Designing a nanobody against SAMP2

The starting design is a 118-residue nanobody that sits against a helix and a neighboring strand of SAMP2, a ubiquitin-like modifier protein from Haloarculaceae. All structures and changes in binding described here are computed, and none has been measured.

Target sequence: MDVTCEVLGGGTHELELDADATYGDVLEAVGLSTQEASVLVGDSPVPEDRRIEVDSVQVLRLIKGGATPGGT

Starting design: QVQLQESGGGLVQAGGSLRLSCTTSGFTFSDYIGSWFRQAPGEEREFVGRIGSSGSAKRYADSVKGRFTISRDNAKNTFYLQMNSLKTEDTAVYYCAANELGDDDPYWGQGTQVTVSS

Computed backbone of the complex, before any changes:
């Protein structure tokens, strides 16, 4: 399934997720951990272990710093 | 000793397919994300795609989406780049990289040449 991910203060990324993927898997695909970022649906945080059932999310970075190597 | 080794590069005709492998050792790859980058001569290194530690989430550069597929086999400590519908613009040295989440300092492979002829 295709999901649009907007990293707030950063770029927008198109993700390909398996049907059983969780919101934590979204963070991995953009190179962030749950210690570094929170996933929002609408304006509300969602649990990282919950299965994703939407086609658009936002990611709010909690810790100032770089992404994974390569910056994307 | 940590190692990442790309394989499967070569010469291929435009419209063709090629599969790259990145074999990892010296760390617990199942805890790591995998990424592919490429660099053409005279250009900056370009992100190609990323696969999460479980393989459940993938991200691709716009230029390869729909043509390239990343997969991983954690039992073999290996991840892959399947490249279909290749174009001459895909000609580059392809690098694999692996890093733990929250760590900005990846392990890198040495690169494998992919050349797409018209």
């Amino acid at each position: 399934m295709d999901v649009t991910c907007e990293v707030l203060g950063g770029g927008t990324h198109e993700l390909e997720l398996d049907a059983d993927a969780t919101y934590g898997d979204v963070l991995e695909a953009v190179g962030l951990s749950t210690q570094e970022a929170s996933v929002l649906v609408g304006d509300s945080p969602v649990p990282e272990d919950r299965r994703i059932e939407v086609d658009s999310v936002q990611v709010l970075r909690l810790i100032k710093g770089g992404a994974t190597p390569g910056g994307t | 000793q940590v190692q990442l080794q790309e394989s499967g590069g070569g010469l291929v005709q435009a419209g063709g397919s090629l599969r790259l492998s990145c074999t990892t050792s010296g760390f617990t790859f199942s805890d790591y994300i995998g990424s592919w980058f490429r660099q053409a001569p005279g250009e900056e290194r370009e992100f190609v795609g990323r696969i999460g530690s479980s393989g459940s989430a993938k991200r691709y550069a716009d230029s390869v989406k729909g043509r390239f597929t990343i997969s991983r086999d954690n039992a073999k400590n290996t991840f892959y780049l399947q490249m279909n519908s290749l174009k001459t613009e895909d000609t580059a040295v392809y690098y694999c990289a692996a890093n733990e989440l929250g760590d900005d300092d990846p392990y890198w492979g040495q690169g494998t040449q992919v050349t797409v002829s018209s």

Residues are numbered sequentially along each chain, not by an antibody scheme. The binder's CDR2 loop supplies most of the interface. Its S56 and K58 form backbone-to-backbone hydrogen bonds with target D18 and E16, while its R59 hydrogen bonds to target H13 and lies against target L15. Along the helix, binder A57 rests on target D25, binder R50 rests on target A29, and binder S53 hydrogen bonds to target E28. That glutamate also touches I33 in the binder's CDR1 and L101 in its CDR3. Every substitution below is made in the binder, on the running best, which begins as this design.

It seems that N99→S, when placed in the starting design, is inconsequential for predicted binding. Neither side chain at this CDR3 position keeps steady contact with the target. Binder R59 loses its hydrogen bond to target H13 at no apparent cost, which suggests that this bond contributes little. N99 stays.

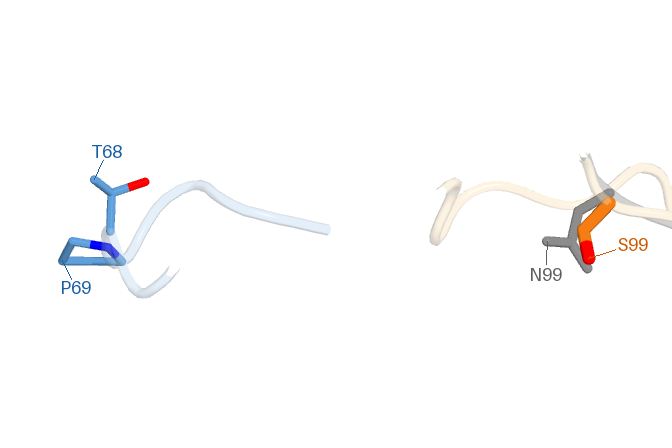
N99→S near target T68 and P69, with the old side chain in gray, the new one in orange and target residues in blue. These views use one predicted model apiece and draw its polar contacts as dashes; the text goes by what most predictions agree on, which may be fewer bonds.

The G55→Y variant is predicted to bind far less strongly than the running best. Binder G55 only grazes target D18, yet with tyrosine there the nanobody has no reliable placement on the target. Glycine can adopt backbone angles that other residues find costly, so CDR2 may need it to turn properly. G55 stays.

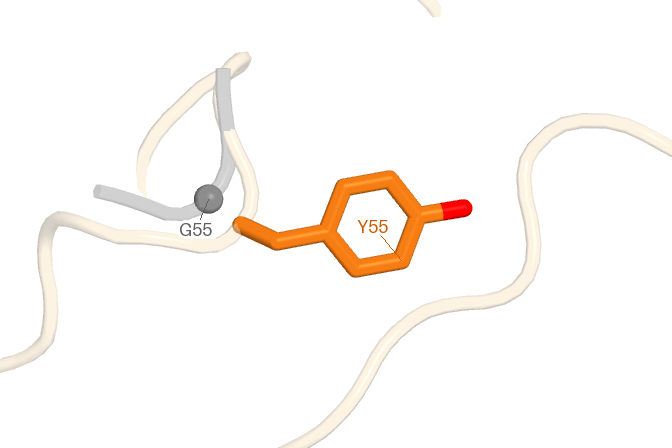
G55→Y, with no target residue near enough to be drawn.

Due to G52→R, the modelled interaction is severely undermined. Binder G52 lies in CDR2, lightly touching target E28, and the variant yields no trustworthy binding arrangement. A long arginine probably cannot fit where the loop passes so close to the helix, and the substitution is dropped.

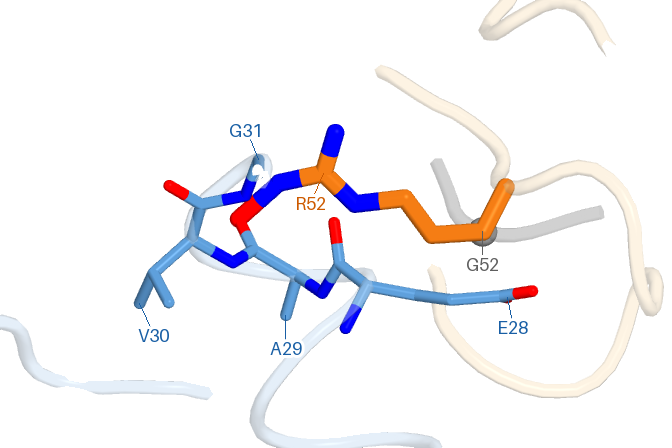
G52→R beside target E28, A29, V30 and G31.

It seems that G55→R, when placed in the running best, is highly unfavorable to predicted binding. The light touch on target D18 again gives way to an uncertain complex. Since an aromatic and a charged side chain fare alike, the loss of glycine itself is the likely problem. The starting design remains the running best.

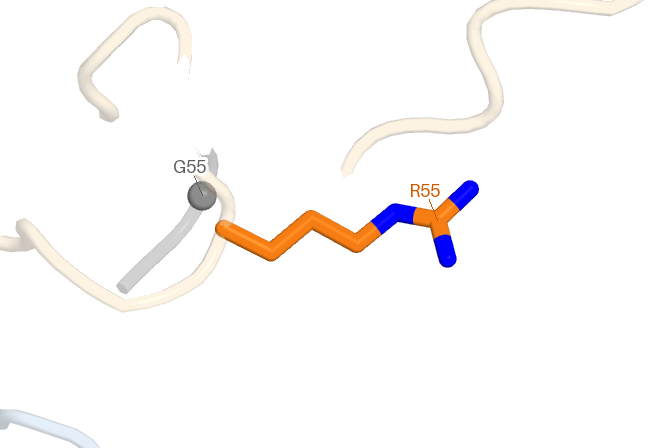
G55→R, with no target residue within drawing distance.

The S53→R variant is predicted to bind more strongly than the running best. Arginine keeps the backbone hydrogen bond to target E28 and replaces serine's other hydrogen bond with a salt bridge and packing against that glutamate. A long, positive side chain plausibly suits this acidic helix because it offers both contact surface and opposite charge. R53 is carried forward.

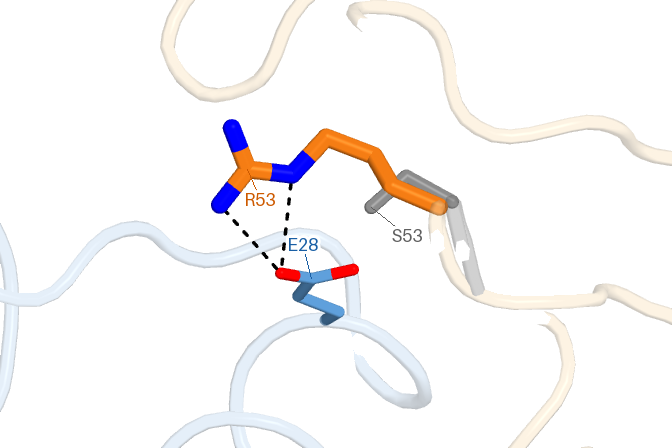
S53→R beside target E28.

Due to R53→P + D104→E, the computed interaction is greatly weakened. Binder R53 had gripped target E28, and D104 in CDR3 had leaned on target P69, but the variant cannot be placed with confidence. Proline lacks a backbone NH and restricts the loop, making it the natural suspect, although the substitutions are not tested separately. Neither is kept.

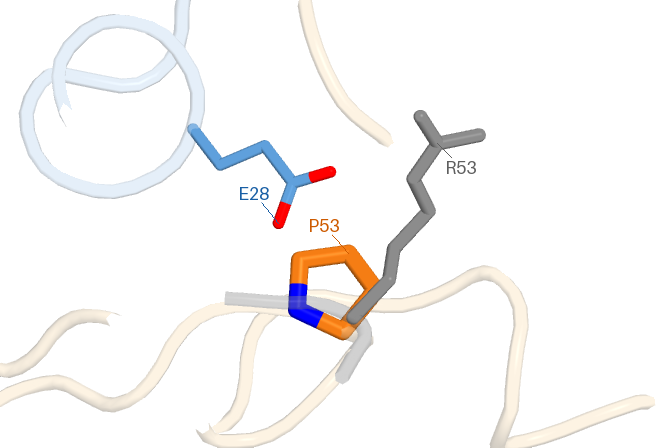
R53→P beside target E28.

It seems that R53→K makes little difference to predicted binding. Lysine retains the backbone hydrogen bond and the packing against target E28, but not the salt bridge. This suggests that a long, positive side chain lying along the glutamate matters more than one precise ion pair. The running best keeps R53.

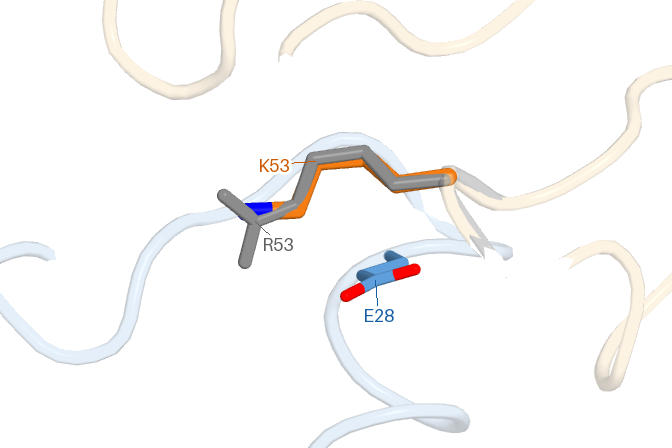
R53→K beside target E28.

The G55→L + S56→R + R59→Y variant is expected to bind far less strongly than the running best. It finds no dependable position on the target, whereas binder S56 had paired with the backbone of target D18 and binder R59 had covered target H13 and L15. Losing G55 could be enough, given the earlier variants there, so little can be concluded about the other substitutions. All are discarded.

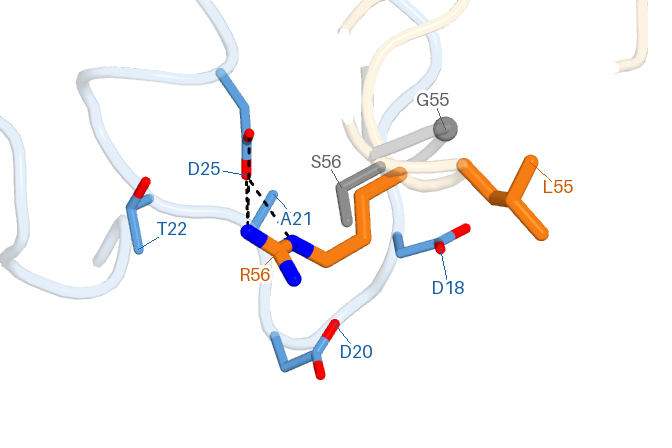
S56→R and G55→L with target D18, D20, A21, T22 and D25.

With I33→V, the modelled interaction is essentially undisturbed. In the running best, this CDR1 isoleucine only brushes target E28 and G31, and the shorter valine still brushes E28. Elsewhere, binder R50 settles against target A29 while binder D104 approaches the like-charged target E36, effects that may be small or may cancel. I33 stays.

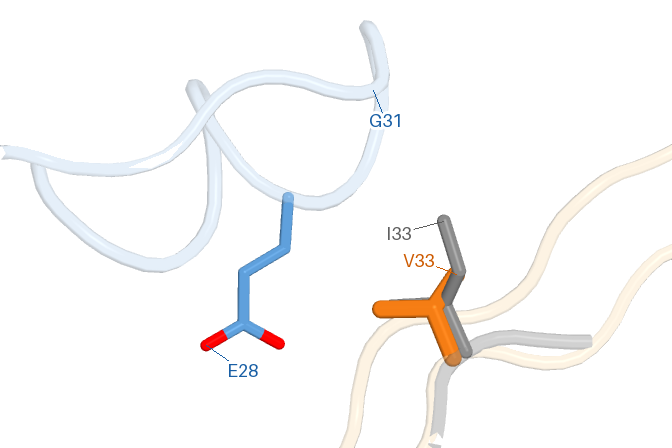
I33→V near target E28 and G31.

It seems that S54→L + S56→T + D103→G, when placed in the running best, is unfavorable to predicted binding. Binder L54 loses serine's faint contact with target D25 and E28, and position 103 has no steady contact either way. Binder T56 keeps the backbone bond to target D18, packs there instead of on target A21, and hydrogen bonds to target D25. Binder K65 also gains a salt bridge with target D2. These contacts do not explain the decline, and the variant is set aside.

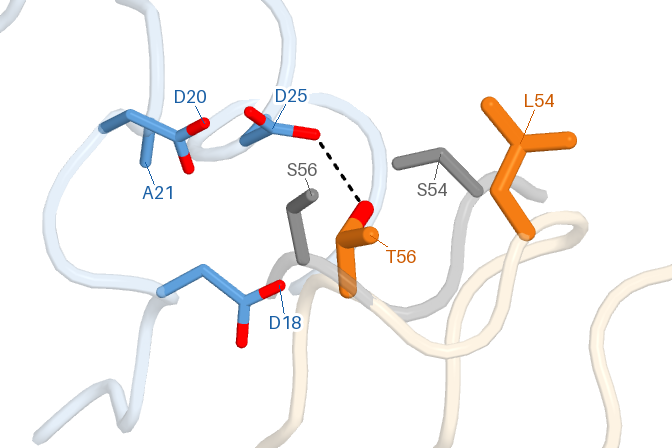
S56→T and S54→L with target D18, D20, A21 and D25.

The A57→L variant is predicted to bind much less strongly than the running best. Alanine's methyl group rests on target D25, between the binder residues that pair with the target backbone. With leucine no credible complex emerges, probably because the extra bulk pries CDR2 away from those bonds. A57 is retained.

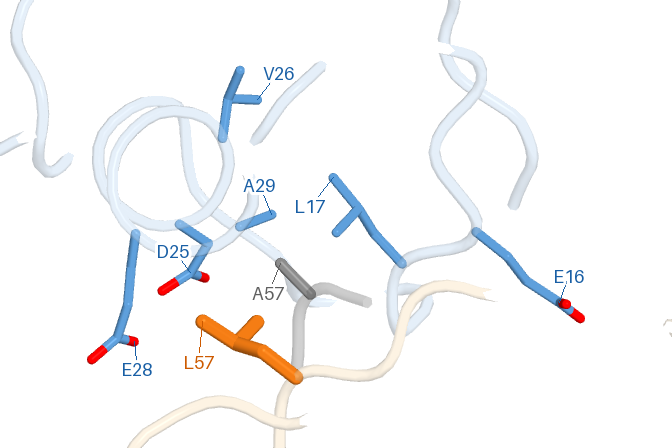
A57→L among target E16, L17, D25, V26, E28 and A29.

Due to R53→Q + G102→R + D104→P, the computed interaction is badly undermined. Beforehand, binder R53 engages target E28, binder G102 skims target G31 and E36, and binder D104 touches target P69. Afterwards, the nanobody's position is too uncertain to read. Either the lost charge at 53 or a reshaped CDR3 could be responsible, and the running best is unchanged.

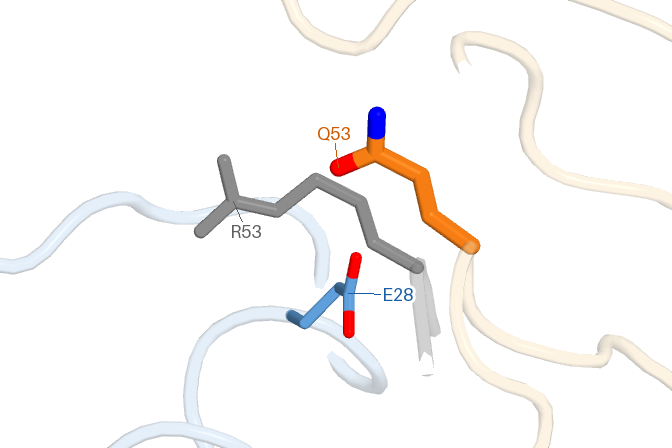
R53→Q beside target E28.

It seems that L101→P, when placed in the running best, is favorable to predicted binding. Leucine had spread over target E28, G31, L32 and S33 at the end of the helix, whereas proline reaches only E28 and S33. Other binder residues gain, however: I33 packs against target E28, R50 meets target A29, and S54 hydrogen bonds to target D25. The compact, rigid ring may let this design seat its other loops better. P101 is carried forward.

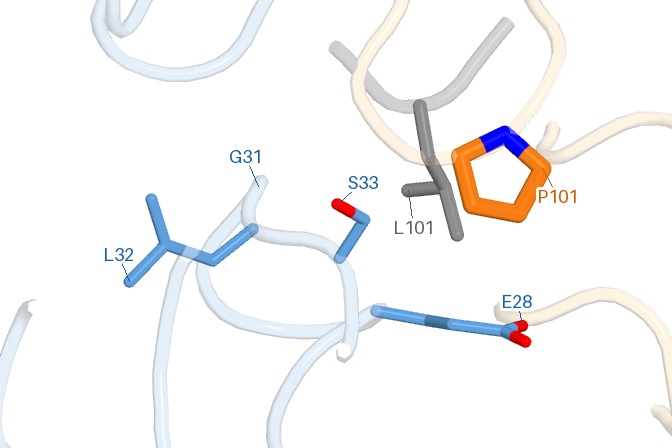
L101→P with target E28, G31, L32 and S33.

The S56→T + A57→P variant is expected to bind far less strongly than the running best. Binder P57 extends from target D25 to E28 and A29, and CDR3 gains a backbone bond to target G31 and a salt bridge with target R61. But binder position 56 loses its backbone pairing with target D18 and its contacts with target D20 and A21, while binder R50, S54 and P101 each lose a hold on the helix. Threonine preserved that pairing earlier, so proline is the likelier cause of the disruption. Both are dropped.

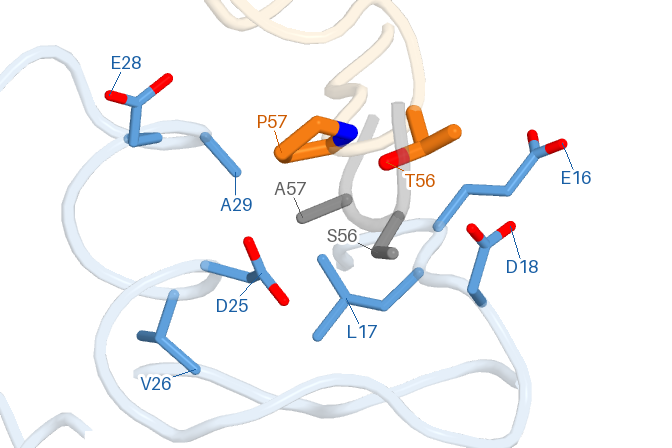
A57→P and S56→T with target residues including E16, D18, D25, E28 and A29.

Due to R53→N + A57→L + D104→V, the modelled interaction is sharply weakened. Binder D104 had no steady contact to lose, but R53 and A57 had held target E28 and D25, and the variant has no convincing bound position. A57→L did comparable harm alone and may be sufficient here. None of these substitutions is kept.

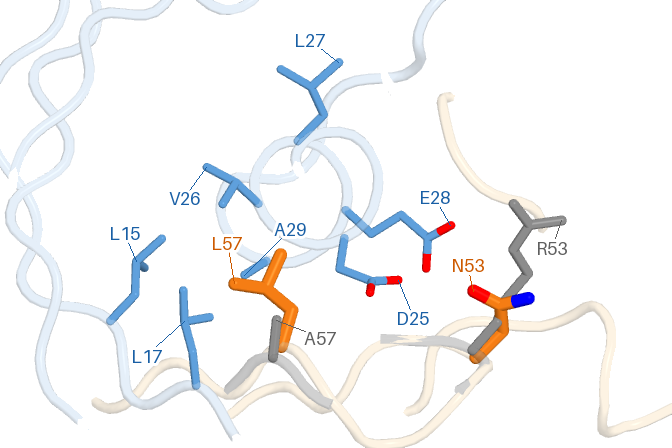
A57→L and R53→N laid onto the earlier design's pose, with target residues including L17, D25, E28 and A29.

It seems that I33→A + G34→N + N99→D is favorable to predicted binding. None of the new side chains steadily touches the target, and alanine gives up isoleucine's contact with target E28. The gains appear in CDR2: binder R50 hydrogen bonds to the backbone of target E28, and binder R59 bonds to the backbone of target A29 and lies against target V30. Carbonyls at a helix end are good partners for arginine, and the changes in CDR1 and CDR3 may indirectly bring them within reach. No single substitution can be credited, and all are carried forward.

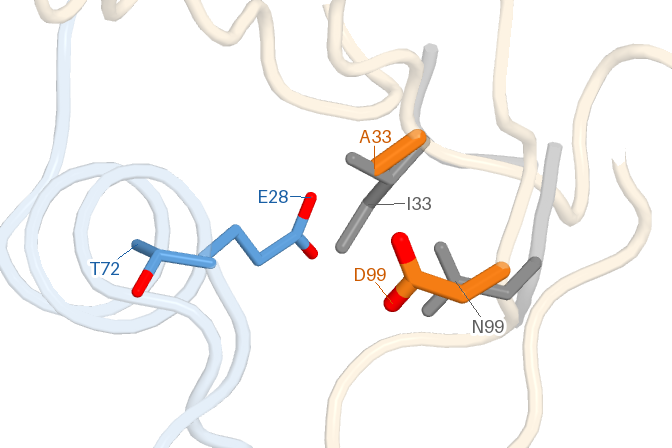
I33→A and N99→D with target E28 and T72.

The S54→Y variant is predicted to bind about as strongly as the running best. Tyrosine trades serine's hydrogen bond to target D25 for packing against target E28. Binder S56 takes over bonding to D25 and shifts its packing from target A21 to D18, and binder A57 reaches target A29. Meanwhile, binder R59 and P101 let go of target V30 and E28, respectively. Gains and losses appear to balance, and the running best stays as it is.

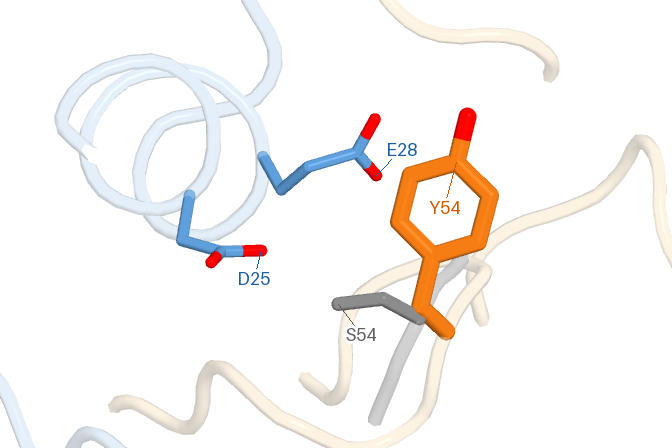
S54→Y beside target D25 and E28.

Due to R50→L + S54→K + G102→Y, the computed interaction is strongly undermined. Binder L50 still touches target A29, but its side chain cannot hydrogen bond to the backbone of target E28. Binder Y102 finds no steady contact where glycine had skimmed the target, and neighboring P101 loses E28. These losses presumably outweigh a new salt bridge from binder K54 to target D25 and added packing of binder K58 on target E16. The variant is discarded.

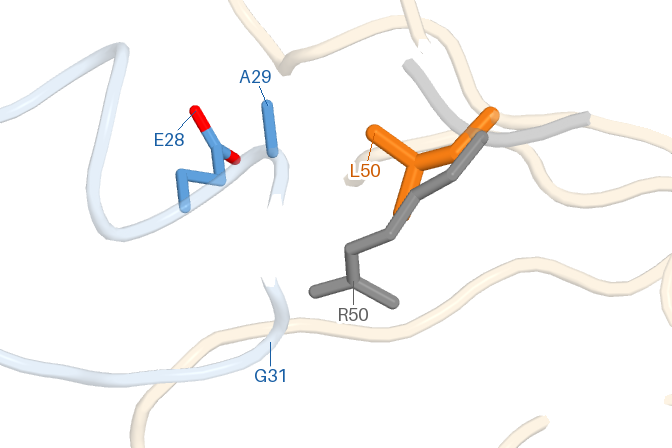
R50→L with target E28, A29 and G31.

It seems that S54→Y + P101→L, when placed in the running best, is favorable to predicted binding. The nanobody shifts on the target. Binder Y54 again lies against target E28, with the same adjustments at binder S56 and A57, while the restored leucine covers target E28, G31, L32 and S33 where proline had touched only E28. Because S54→Y alone was neutral, the gain appears to require leucine. Yet proline was preferred earlier, so the choice at 101 probably depends on the surrounding residues and how they seat the binder. Both substitutions are kept.

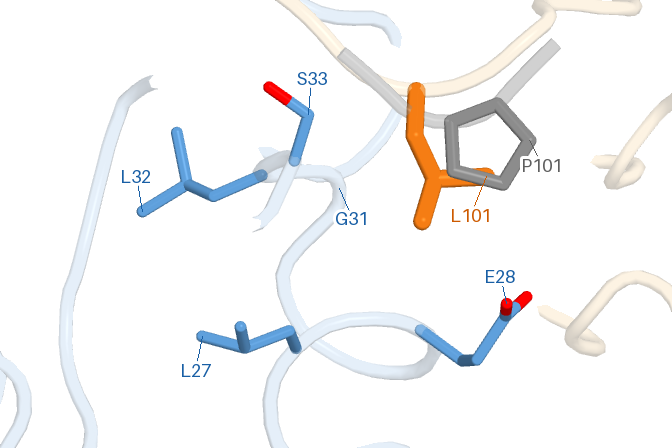
P101→L with target L27, E28, G31, L32 and S33.

This variant is the best design overall, with a confidently modelled interface and far better predicted binding than the start. Its net changes are I33→A + G34→N + S53→R + S54→Y + N99→D.

Final design: QVQLQESGGGLVQAGGSLRLSCTTSGFTFSDYANSWFRQAPGEEREFVGRIGRYGSAKRYADSVKGRFTISRDNAKNTFYLQMNSLKTEDTAVYYCAADELGDDDPYWGQGTQVTVSS

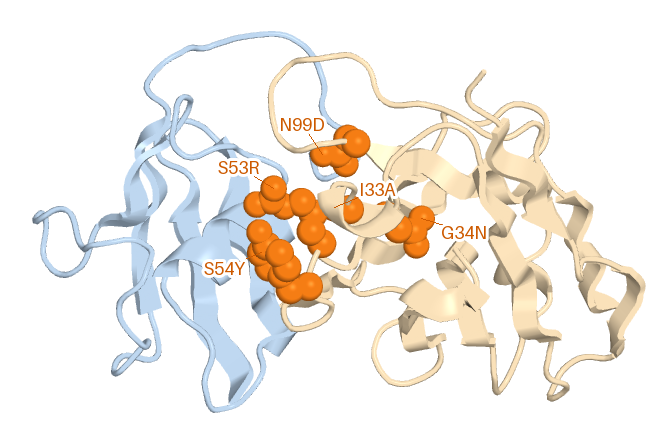
The final complex, with the target in pale blue, the binder in pale orange and side chains that differ from the start as orange spheres.

The predictions favor a binder that surrounds target E28 while pairing its CDR2 backbone, at positions 56 and 58, with target D18 and E16. They favor a long, positive side chain at binder position 53, where arginine and lysine do about equally well. The best design also has arginines at 50 and 59 bonding to the backbone at the helix end, and serine at 56 bonding to target D25. In CDR3, leucine at 101 is favored for covering the helix end and following loop once Y54, A33, N34 and D99 are present in the binder.

The predictions also favor keeping CDR2 small in key places, with glycine at 52 and 55 and alanine at 57. Bulky side chains there are the clearest thing to avoid. Proline at binder position 53 or 57, loss of R50 and large residues at 102 also warrant caution, although each fared poorly only in combination and was never tried alone.